# Design review: a nanobody against a Parcubacteria response regulator

The binder covered a helical face and neighbouring loops of a response regulator from the Parcubacteria group, possibly one domain of a larger protein. The surface mixed exposed hydrophobic side chains with charged ones.

Target: MNTKVKILIIEDDKDQIFMYRFKFEKEGFAFFSARTGAEGIKTAKTEKPDLILLDLILINESGVDILEKLKADEAVKNIPVIILTNLAKKELKARAQELGIVDFIIKTQILPAELVARVKKALKI

Starting nanobody: QVQLVETGGGLVQAGGSLRLSCAASGNISSIHVMGWFRQAPGKQRELVAAIYRDGEAPYADSVKGRFTISRDNTKGSVYLQMNSLKPEDTAVYYCAAGVSPYFGARFAYWGRGTQVTVSS

The predicted pose of the binder on its target:
């Protein structure tokens, strides 16, 4: 039985989740989504994704705070995190890099196939 | 600038069919993706189906097998064939267009919507 590689996106925009899901599932990934940090952490613990895509801009919360919580939690801290965001503030990028993210991607500067390729690169597949 | 106009909504009995049409005008060549959204009373607007320039077309799970999105690249038109309609398909249906091939781009242009009502 093939076990699909699991991707979790933490993103509050339902339309973007829909579009990302289509592309990743077409490429053979299992795709999970969470629209809040609390949901994201719970889903990470339950589904144990192989990689997390995290938007730094979320309604009523900071993506950097979510990243800090992910990296502090023993159950999920080793899951690779790629930041996928439109926010390019250098201080937030530097802080995310200090927390050990594996890539930082601006959503409006990446094509769908390129995003899939970056995920595969981060997973060494 | 892109303008979108929906037609084809109406009242239909459960199990019936409707075909929605969306005509695009203006800078049609800039459109990379078109989609149909719907919003039922008291609910959030949801993406029902989208179609990329190359013809790939994702669908919401609730409509897979019943709805078909199609596109006439020469006319800049998009269509939604809705078969086996159910009362829960009742909503205002909106045509939308995105002009960027990148992720993170939003559907920038929207039609006024057309009402679809499915009676039991």
């Amino acid at each position: 039985m093939n076990t699909k590689v699991k991707i979790l996106i933490i993103e509050d925009d339902k339309d973007q989740i829909f579009m990302y899901r289509f592309k990743f599932e077409k490429e053979g990934f299992a795709f999970f989504s969470a629209r809040t940090g609390a949901e994201g952490i719970k889903t990470a613990k339950t589904e144990k994704p192989d990689l997390i895509l995290l938007d730094l801009i979320l309604i009523n919360e900071s993506g950097v705070d979510i990243l800090e919580k992910l990296k502090a939690d023993e159950a999920v801290k080793n899951i690779p995190v790629i930041i996928l965001t439109n926010l390019a503030k250098k201080e937030l990028k530097a802080r995310a890099q200090e927390l050990g993210i594996v890539d930082f991607i601006i959503k409006t500067q990446i094509l769908p196939a390129e995003l899939v390729a970056r995920v595969k690169k981060a997973l060494k597949i | 600038q892109v303008q979108l106009v929906e037609t084809g909504g109406g009242l239909v009995q459960a199990g019936g069919s409707l075909r929605l049409s969306c005509a695009a005008s203006g800078n049609i060549s800039s459109i990379h993706v078109m989609g149909w959204f719907r919003q039922a009373p008291g609910k959030q607007r949801e993406l029902v189906a989208a179609i990329y320039r190359d013809g790939e077309a994702p669908y919401a799970d609730s409509v897979k097998g019943r709805f078909t999105i199609s596109r006439d690249n020469t006319k800049g038109s998009v269509y939604l064939q809705m078969n086996s309609l159910k009362p829960e398909d009742t909503a205002v249906y909106y045509c939308a267009a995105g002009v960027s091939p990148y992720f993170g781009a939003r559907f920038a242009y929207w039609g006024r919507g057309t009402q679809v009502t499915v009676s039991s």

Numbering is sequential along each chain and follows no antibody scheme. All structures and outcomes were computed by a predictive model rather than measured.

CDR2 and the framework lay against the target's Phe18, Met19 and Phe22, while CDR3 reached its Tyr20 and the stretch from Thr108 to Pro112. Each mutant was compared with the reference, the best design up to that point. Below, swapped residues are the binder's, and their contact partners are the target's.

## 1. F103G+G104V

In CDR3, Phe103 packed against Tyr20, Lys23, Pro112 and Leu115 and shared a backbone hydrogen bond with Ile110. The backbone of Gly104 bonded to Gln16. With both swaps, the complex was predicted to form far less readily. No reliable pose emerged. Removing the ring and stiffening its neighbour could each have contributed.

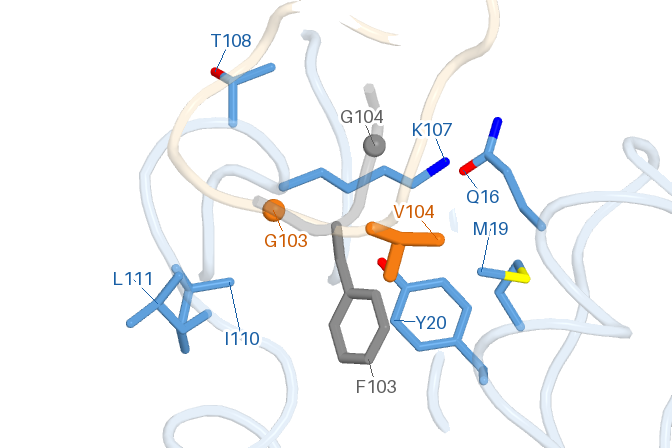
F103G+G104V near target Gln16, Tyr20 and Ile110, with old side chains gray, new ones orange and target residues blue. The close-ups each come from a single predicted structure, whose polar contacts are dashed; the discussion ignores those that don't recur across predictions.

## 2. Y59F+F103Y

Tyr59 in CDR2 only grazed Phe18, whereas Phe103 lay between Tyr20 and Pro112. Under these swaps, predicted affinity moved downward. Phe59 remained peripheral. Tyr103 touched Met19, Tyr20 and Pro112 but lost Lys23, Leu115 and the bond to Ile110, suggesting a displaced ring. The binder's Leu47 gained contact with Met19 as its Tyr52 lost it.

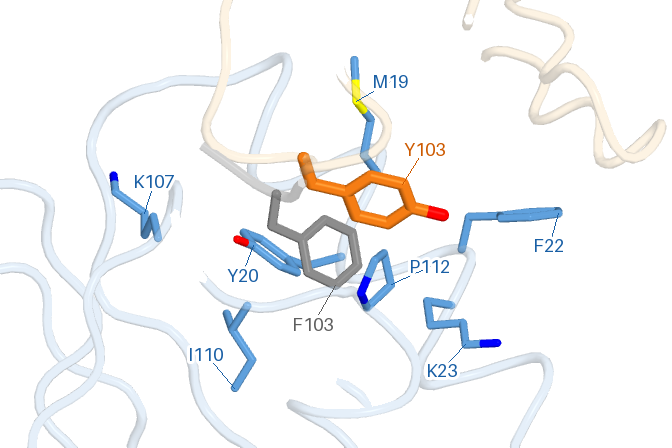
F103Y beside target Met19, Tyr20 and Pro112.

## 3. F103W+G104R

These swaps enlarged both the ring against Tyr20 and the glycine bonded to Gln16. The mutant was classed as strongly affinity-reducing in the prediction. It could not be placed with confidence. Crowding was plausible, though neither swap could be singled out.

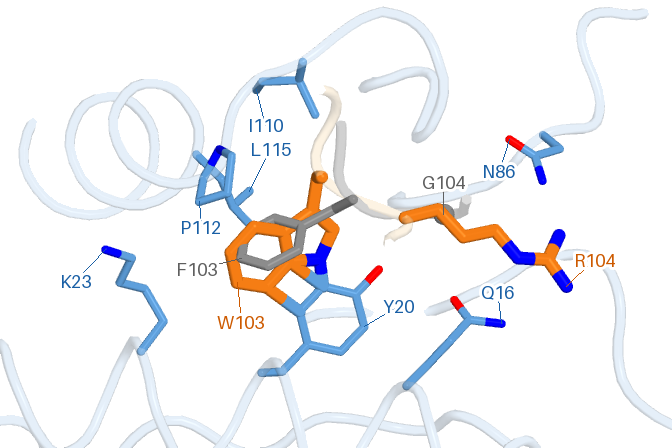
F103W+G104R near target Gln16, Tyr20 and Pro112.

## 4. F103R

Arginine replaced the ring that touched Tyr20, Lys23, Pro112 and Leu115. F103R was computed to be highly unfavorable for binding, and its pose was uncertain. A flexible, positive side chain probably suited this largely hydrophobic site poorly, especially beside Lys23.

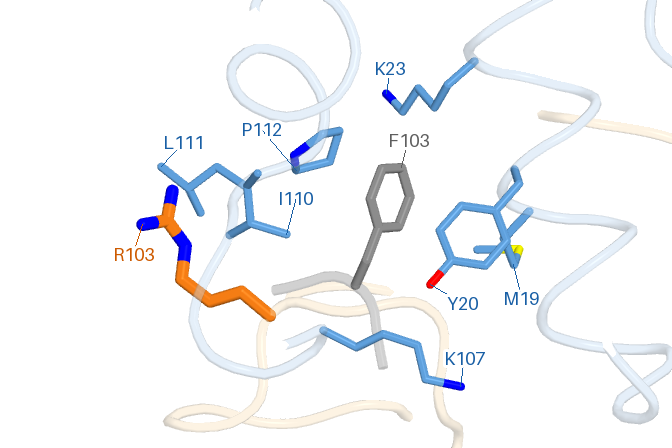
F103R laid onto the reference pose, near target Tyr20, Lys23 and Pro112.

## 5. F103Y

This swap alone added a hydroxyl to the ring between Tyr20 and Pro112. The complex was expected to form less readily. Tyr103 shifted its contacts as in mutant 2, so Y59F was not needed to explain that decline. The binder's Tyr52 again left Met19, and its Arg106 lost a salt bridge to Asp13. The site seemed to accommodate a polar tip poorly.

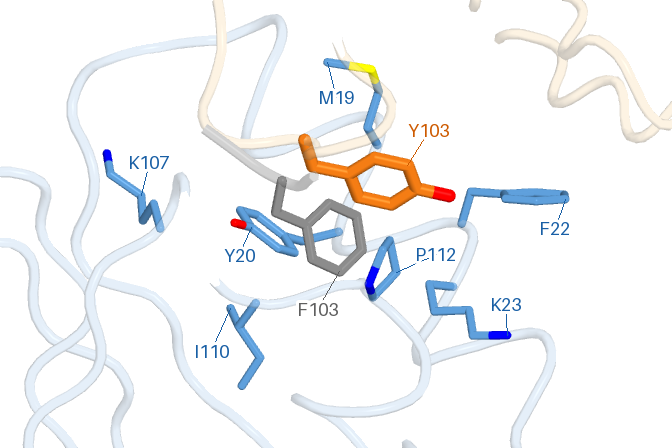
F103Y among target Met19, Tyr20, Lys23 and Pro112.

## 6. F107R

Phe107 in CDR3 had no stable contact with the target. Under F107R, modelled affinity fell, and no dependable pose was found. Direct contacts did not explain this, but the ring may have supported the loop's shape.

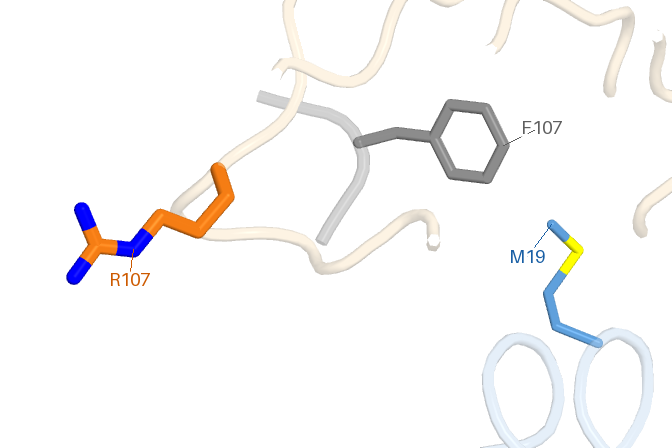
F107R laid onto the reference pose, with target Met19.

## 7. P58L+A105E

Pro58 in CDR2 rested on Phe18 and Phe22, and Ala105 in CDR3 brushed Thr108. The prediction classed the pair as strongly affinity-reducing. The binder had no convincing placement. Either extra bulk against the phenylalanines or the new charge could have been responsible.

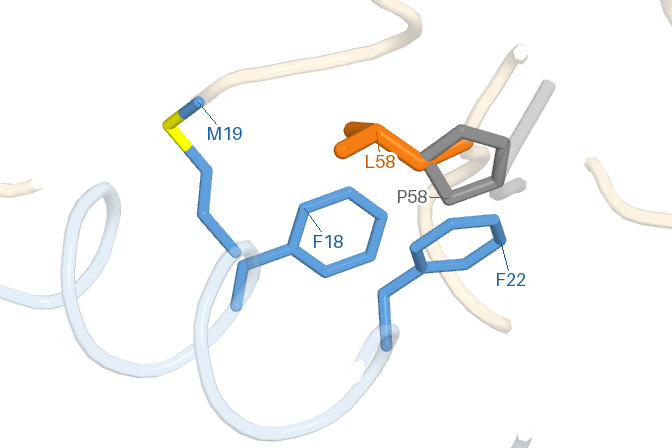
P58L beside target Phe18, Met19 and Phe22.

## 8. F107L

Leucine kept position 107 hydrophobic, where phenylalanine had made no lasting target contact. F107L was predicted to be very unfavorable for binding, and the pose was unresolved. Together with F107R, this suggested that CDR3 needed the ring's size or shape for internal support.

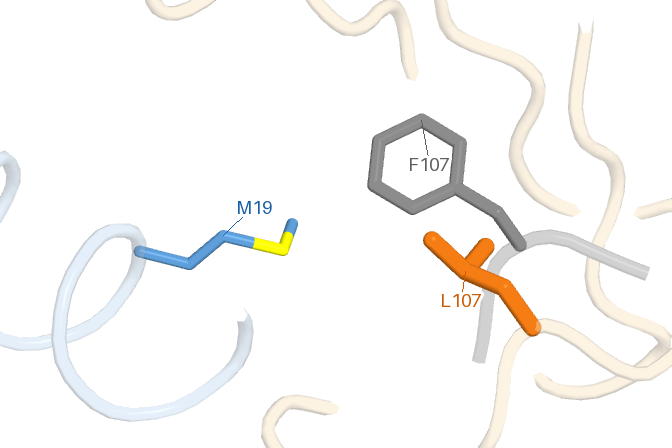
F107L with target Met19.

## 9. P58I

Isoleucine replaced the compact proline against Phe18 and Phe22. The complex was modelled to form far less readily. No trustworthy pose remained. A branched side chain probably needed more room than these target rings allowed.

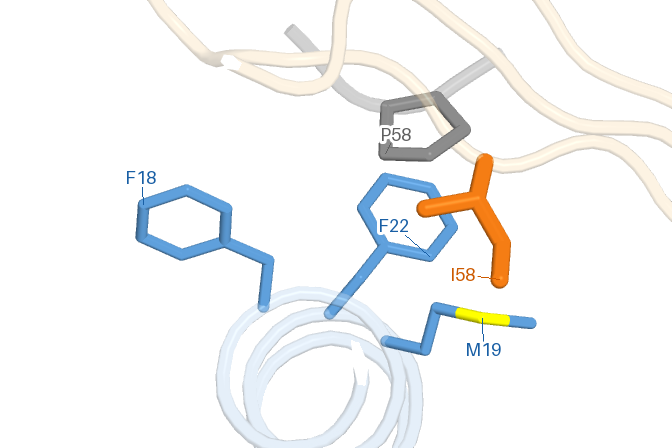
P58I beside target Phe18, Met19 and Phe22.

## 10. Y102N

Tyr102 in CDR3 lay along Thr108, Gln109, Ile110 and Leu111. Under Y102N, computed affinity dropped steeply. The model could not settle on a pose. Short, polar asparagine probably could not cover the stretch that the broad ring had spanned.

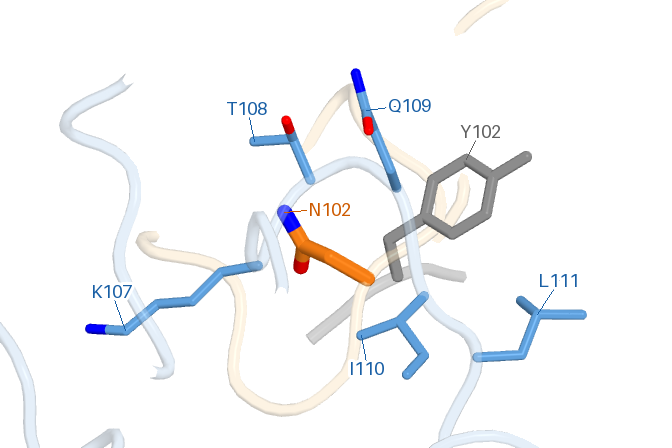
Y102N beside the target loop from Lys107 to Leu111.

## 11. P58G

Glycine removed the proline ring that pressed on Phe18 and Phe22. The mutant was classed as affinity-enhancing in the model and became the reference. Gly58 only skimmed those residues. The binder's Phe103 gained Met19, while its Gly104 lost the bond to Gln16. Less bulk or a freer backbone may have let the binder seat better.

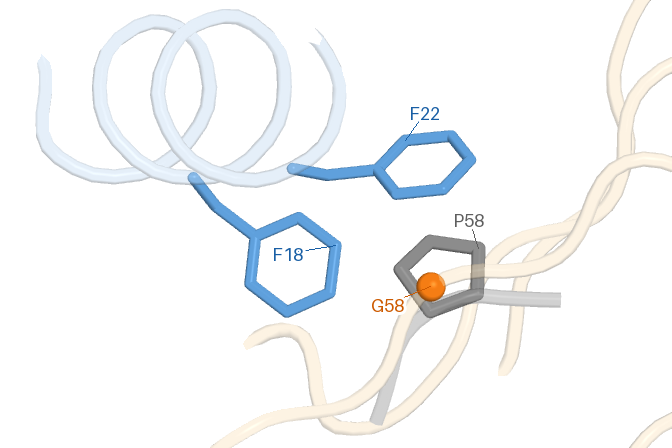
P58G beside target Phe18 and Phe22.

## 12. Y59F+F103W

Tyr59 still grazed Phe18, and Phe103 now touched Met19, Tyr20, Lys23, Pro112 and Leu115. The pair was predicted to be unfavorable for binding. Phe59 stayed marginal. Trp103 kept the ring's partners, also reached Lys107 and Ile110, and made backbone hydrogen bonds with Thr108 and Ile110. These broader contacts did not explain the decline, and neither swap was isolated.

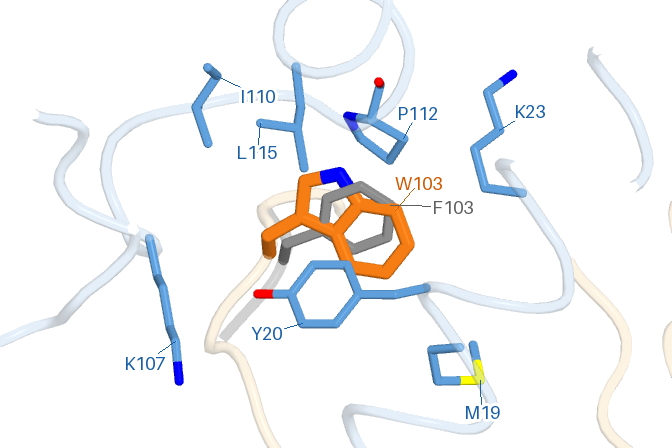
F103W among target Tyr20, Lys107, Ile110 and Pro112.

## 13. G58L

Leucine put a side chain back where Gly58 lightly met Phe18 and Phe22. The complex was expected to form far less readily, and no credible pose was obtained. This agreed with P58I and P58L+A105E, and pointed to limited space at position 58.

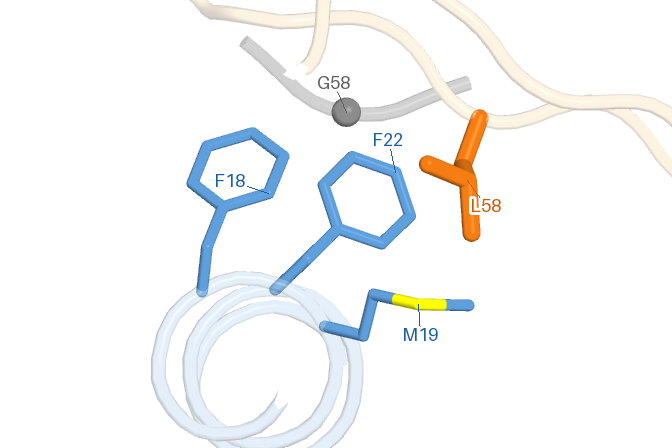
G58L beside target Phe18, Met19 and Phe22.

## 14. E56D

Glu56 in CDR2 leaned on Phe22 and Lys26 and formed a salt bridge with the latter. Under E56D, predicted affinity rose sharply, and this mutant became the reference, retaining Gly58. Asp56 gave up Phe22, kept its contacts with Lys26 and added a salt bridge to Lys23. The shorter side chain apparently held its charge where both lysines could reach it.

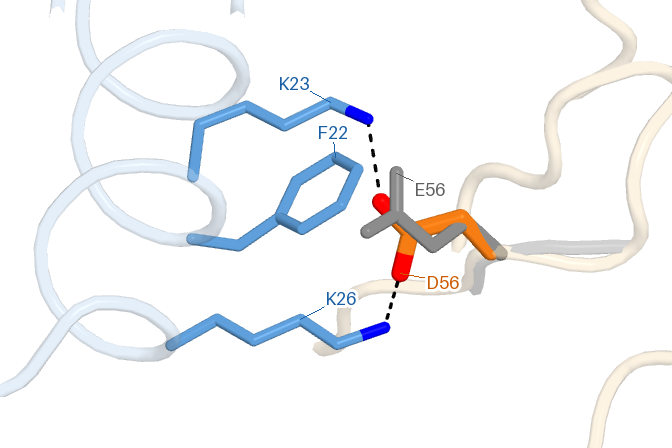
E56D near target Phe22, Lys23 and Lys26.

## 15. V33T+Y52L

Val33 in CDR1 brushed Met19, while Tyr52 in CDR2 packed against Met19, Phe22 and Lys23. The prediction classed the pair as affinity-enhancing, and both swaps joined the reference. Thr33 remained marginal, and Leu52 kept only Phe22. The binder's Phe103 lost Leu115 and its backbone bond to Ile110. The contacts did not account for the gain, and neither swap could be credited alone.

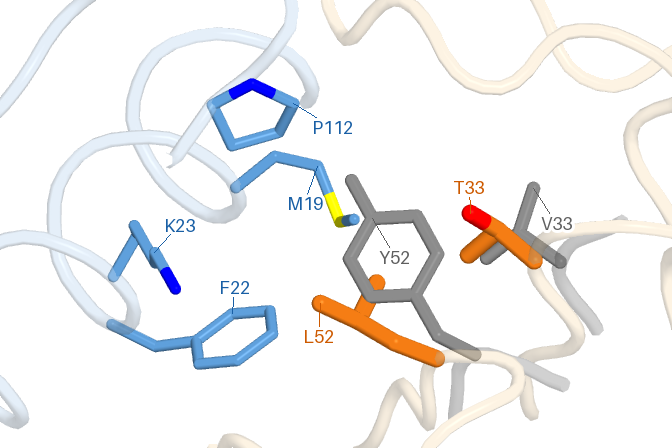
V33T+Y52L near target Met19, Phe22 and Lys23.

## 16. F103Y+G104N

Phe103 sat against Met19, Tyr20, Lys23 and Pro112, and Gly104 lay loosely near Gln16, Tyr20, Asn86, Lys107 and Thr108. The pair was computed to be unfavorable for binding. Tyr103 kept the ring's partners and added Leu115, while Asn104 grazed only Gln16 and Thr108. The binder's Ala105 gained Asp15 and Gln16, but its Arg106 lost Asp13. A rearranged loop may have cost more than the added packing supplied.

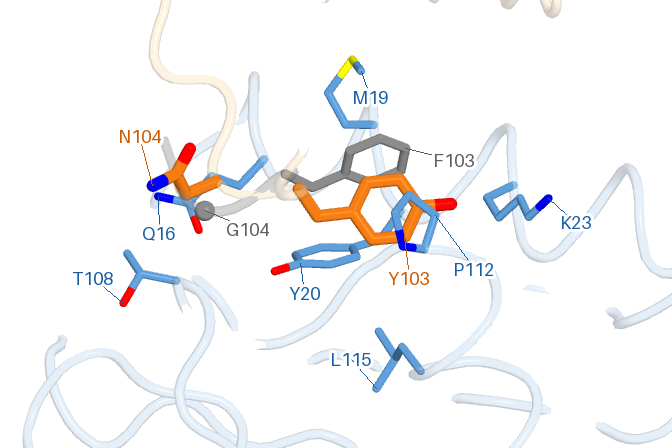
F103Y+G104N near target Gln16, Tyr20, Thr108 and Pro112.

## 17. Y59W+Y102Q

Tyr59 made slight contact with Phe18, and Tyr102 spanned Thr108 to Leu111. With both swaps, the complex was predicted to form less readily. Trp59 stayed peripheral, Gln102 lost Gln109, and the binder's Arg106 again parted from Asp13. Losing the ring at 102 was a plausible cause given Y102N, although Y59W could have contributed.

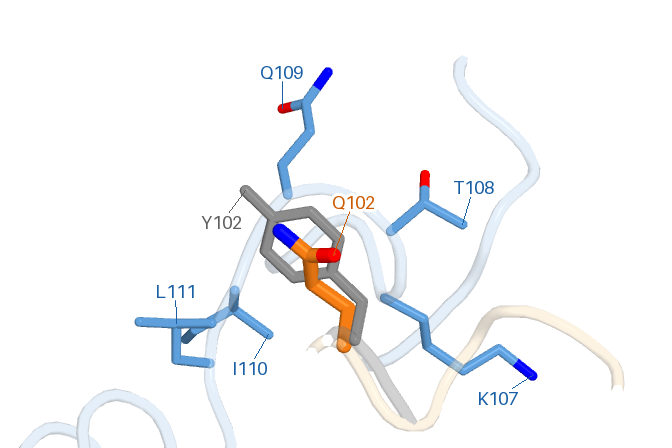
Y102Q beside the target loop from Lys107 to Leu111.

## The best design

Mutant 15, carrying V33T+Y52L+E56D+P58G, was the best overall. It had a confidently modelled interface and was predicted to bind far better than the start.

Final nanobody: QVQLVETGGGLVQAGGSLRLSCAASGNISSIHTMGWFRQAPGKQRELVAAILRDGDAGYADSVKGRFTISRDNTKGSVYLQMNSLKPEDTAVYYCAAGVSPYFGARFAYWGRGTQVTVSS

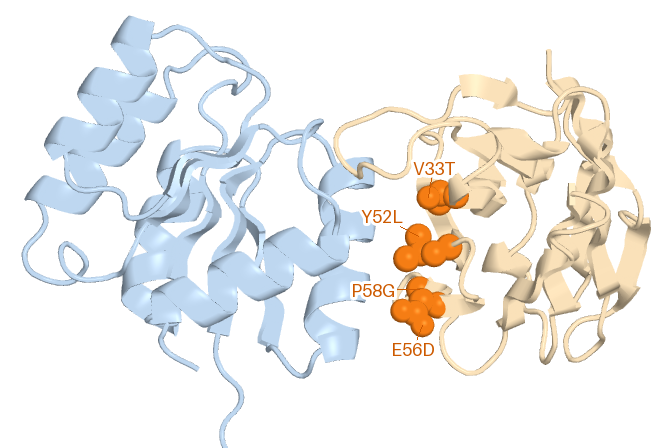
The whole final complex, with the target pale blue, the binder pale orange and side chains that differ from the start as orange spheres.

## What the predictions favored

The binder's Tyr102 and Phe103 carried the CDR3 side of the interface. The predictions favored a broad ring at 102 along target Thr108 to Leu111, and phenylalanine at 103 against target Met19, Tyr20, Lys23 and Pro112. The binder's Phe107 was worth keeping despite lacking steady target contact. Every mutant that replaced its Gly104 fared worse, though always alongside a swap at 103.

In CDR2, the predictions favored glycine at 58 beside target Phe18 and Phe22, and aspartate at 56 against target Lys23 and Lys26. The binder's Leu47, Ala50 and Leu52 covered target Phe18, Met19 and Phe22 respectively, with Leu52 supported only in combination with Thr33. Salt bridges from binder Arg106 to target Asp13 and binder Lys64 to target Glu25 also featured in the final model.

The changes to avoid were bulky branched side chains at binder position 58, polar or charged replacements at 103, and loss of the rings at 102 or 107. Extra contacts alone did not reliably signal better predicted binding.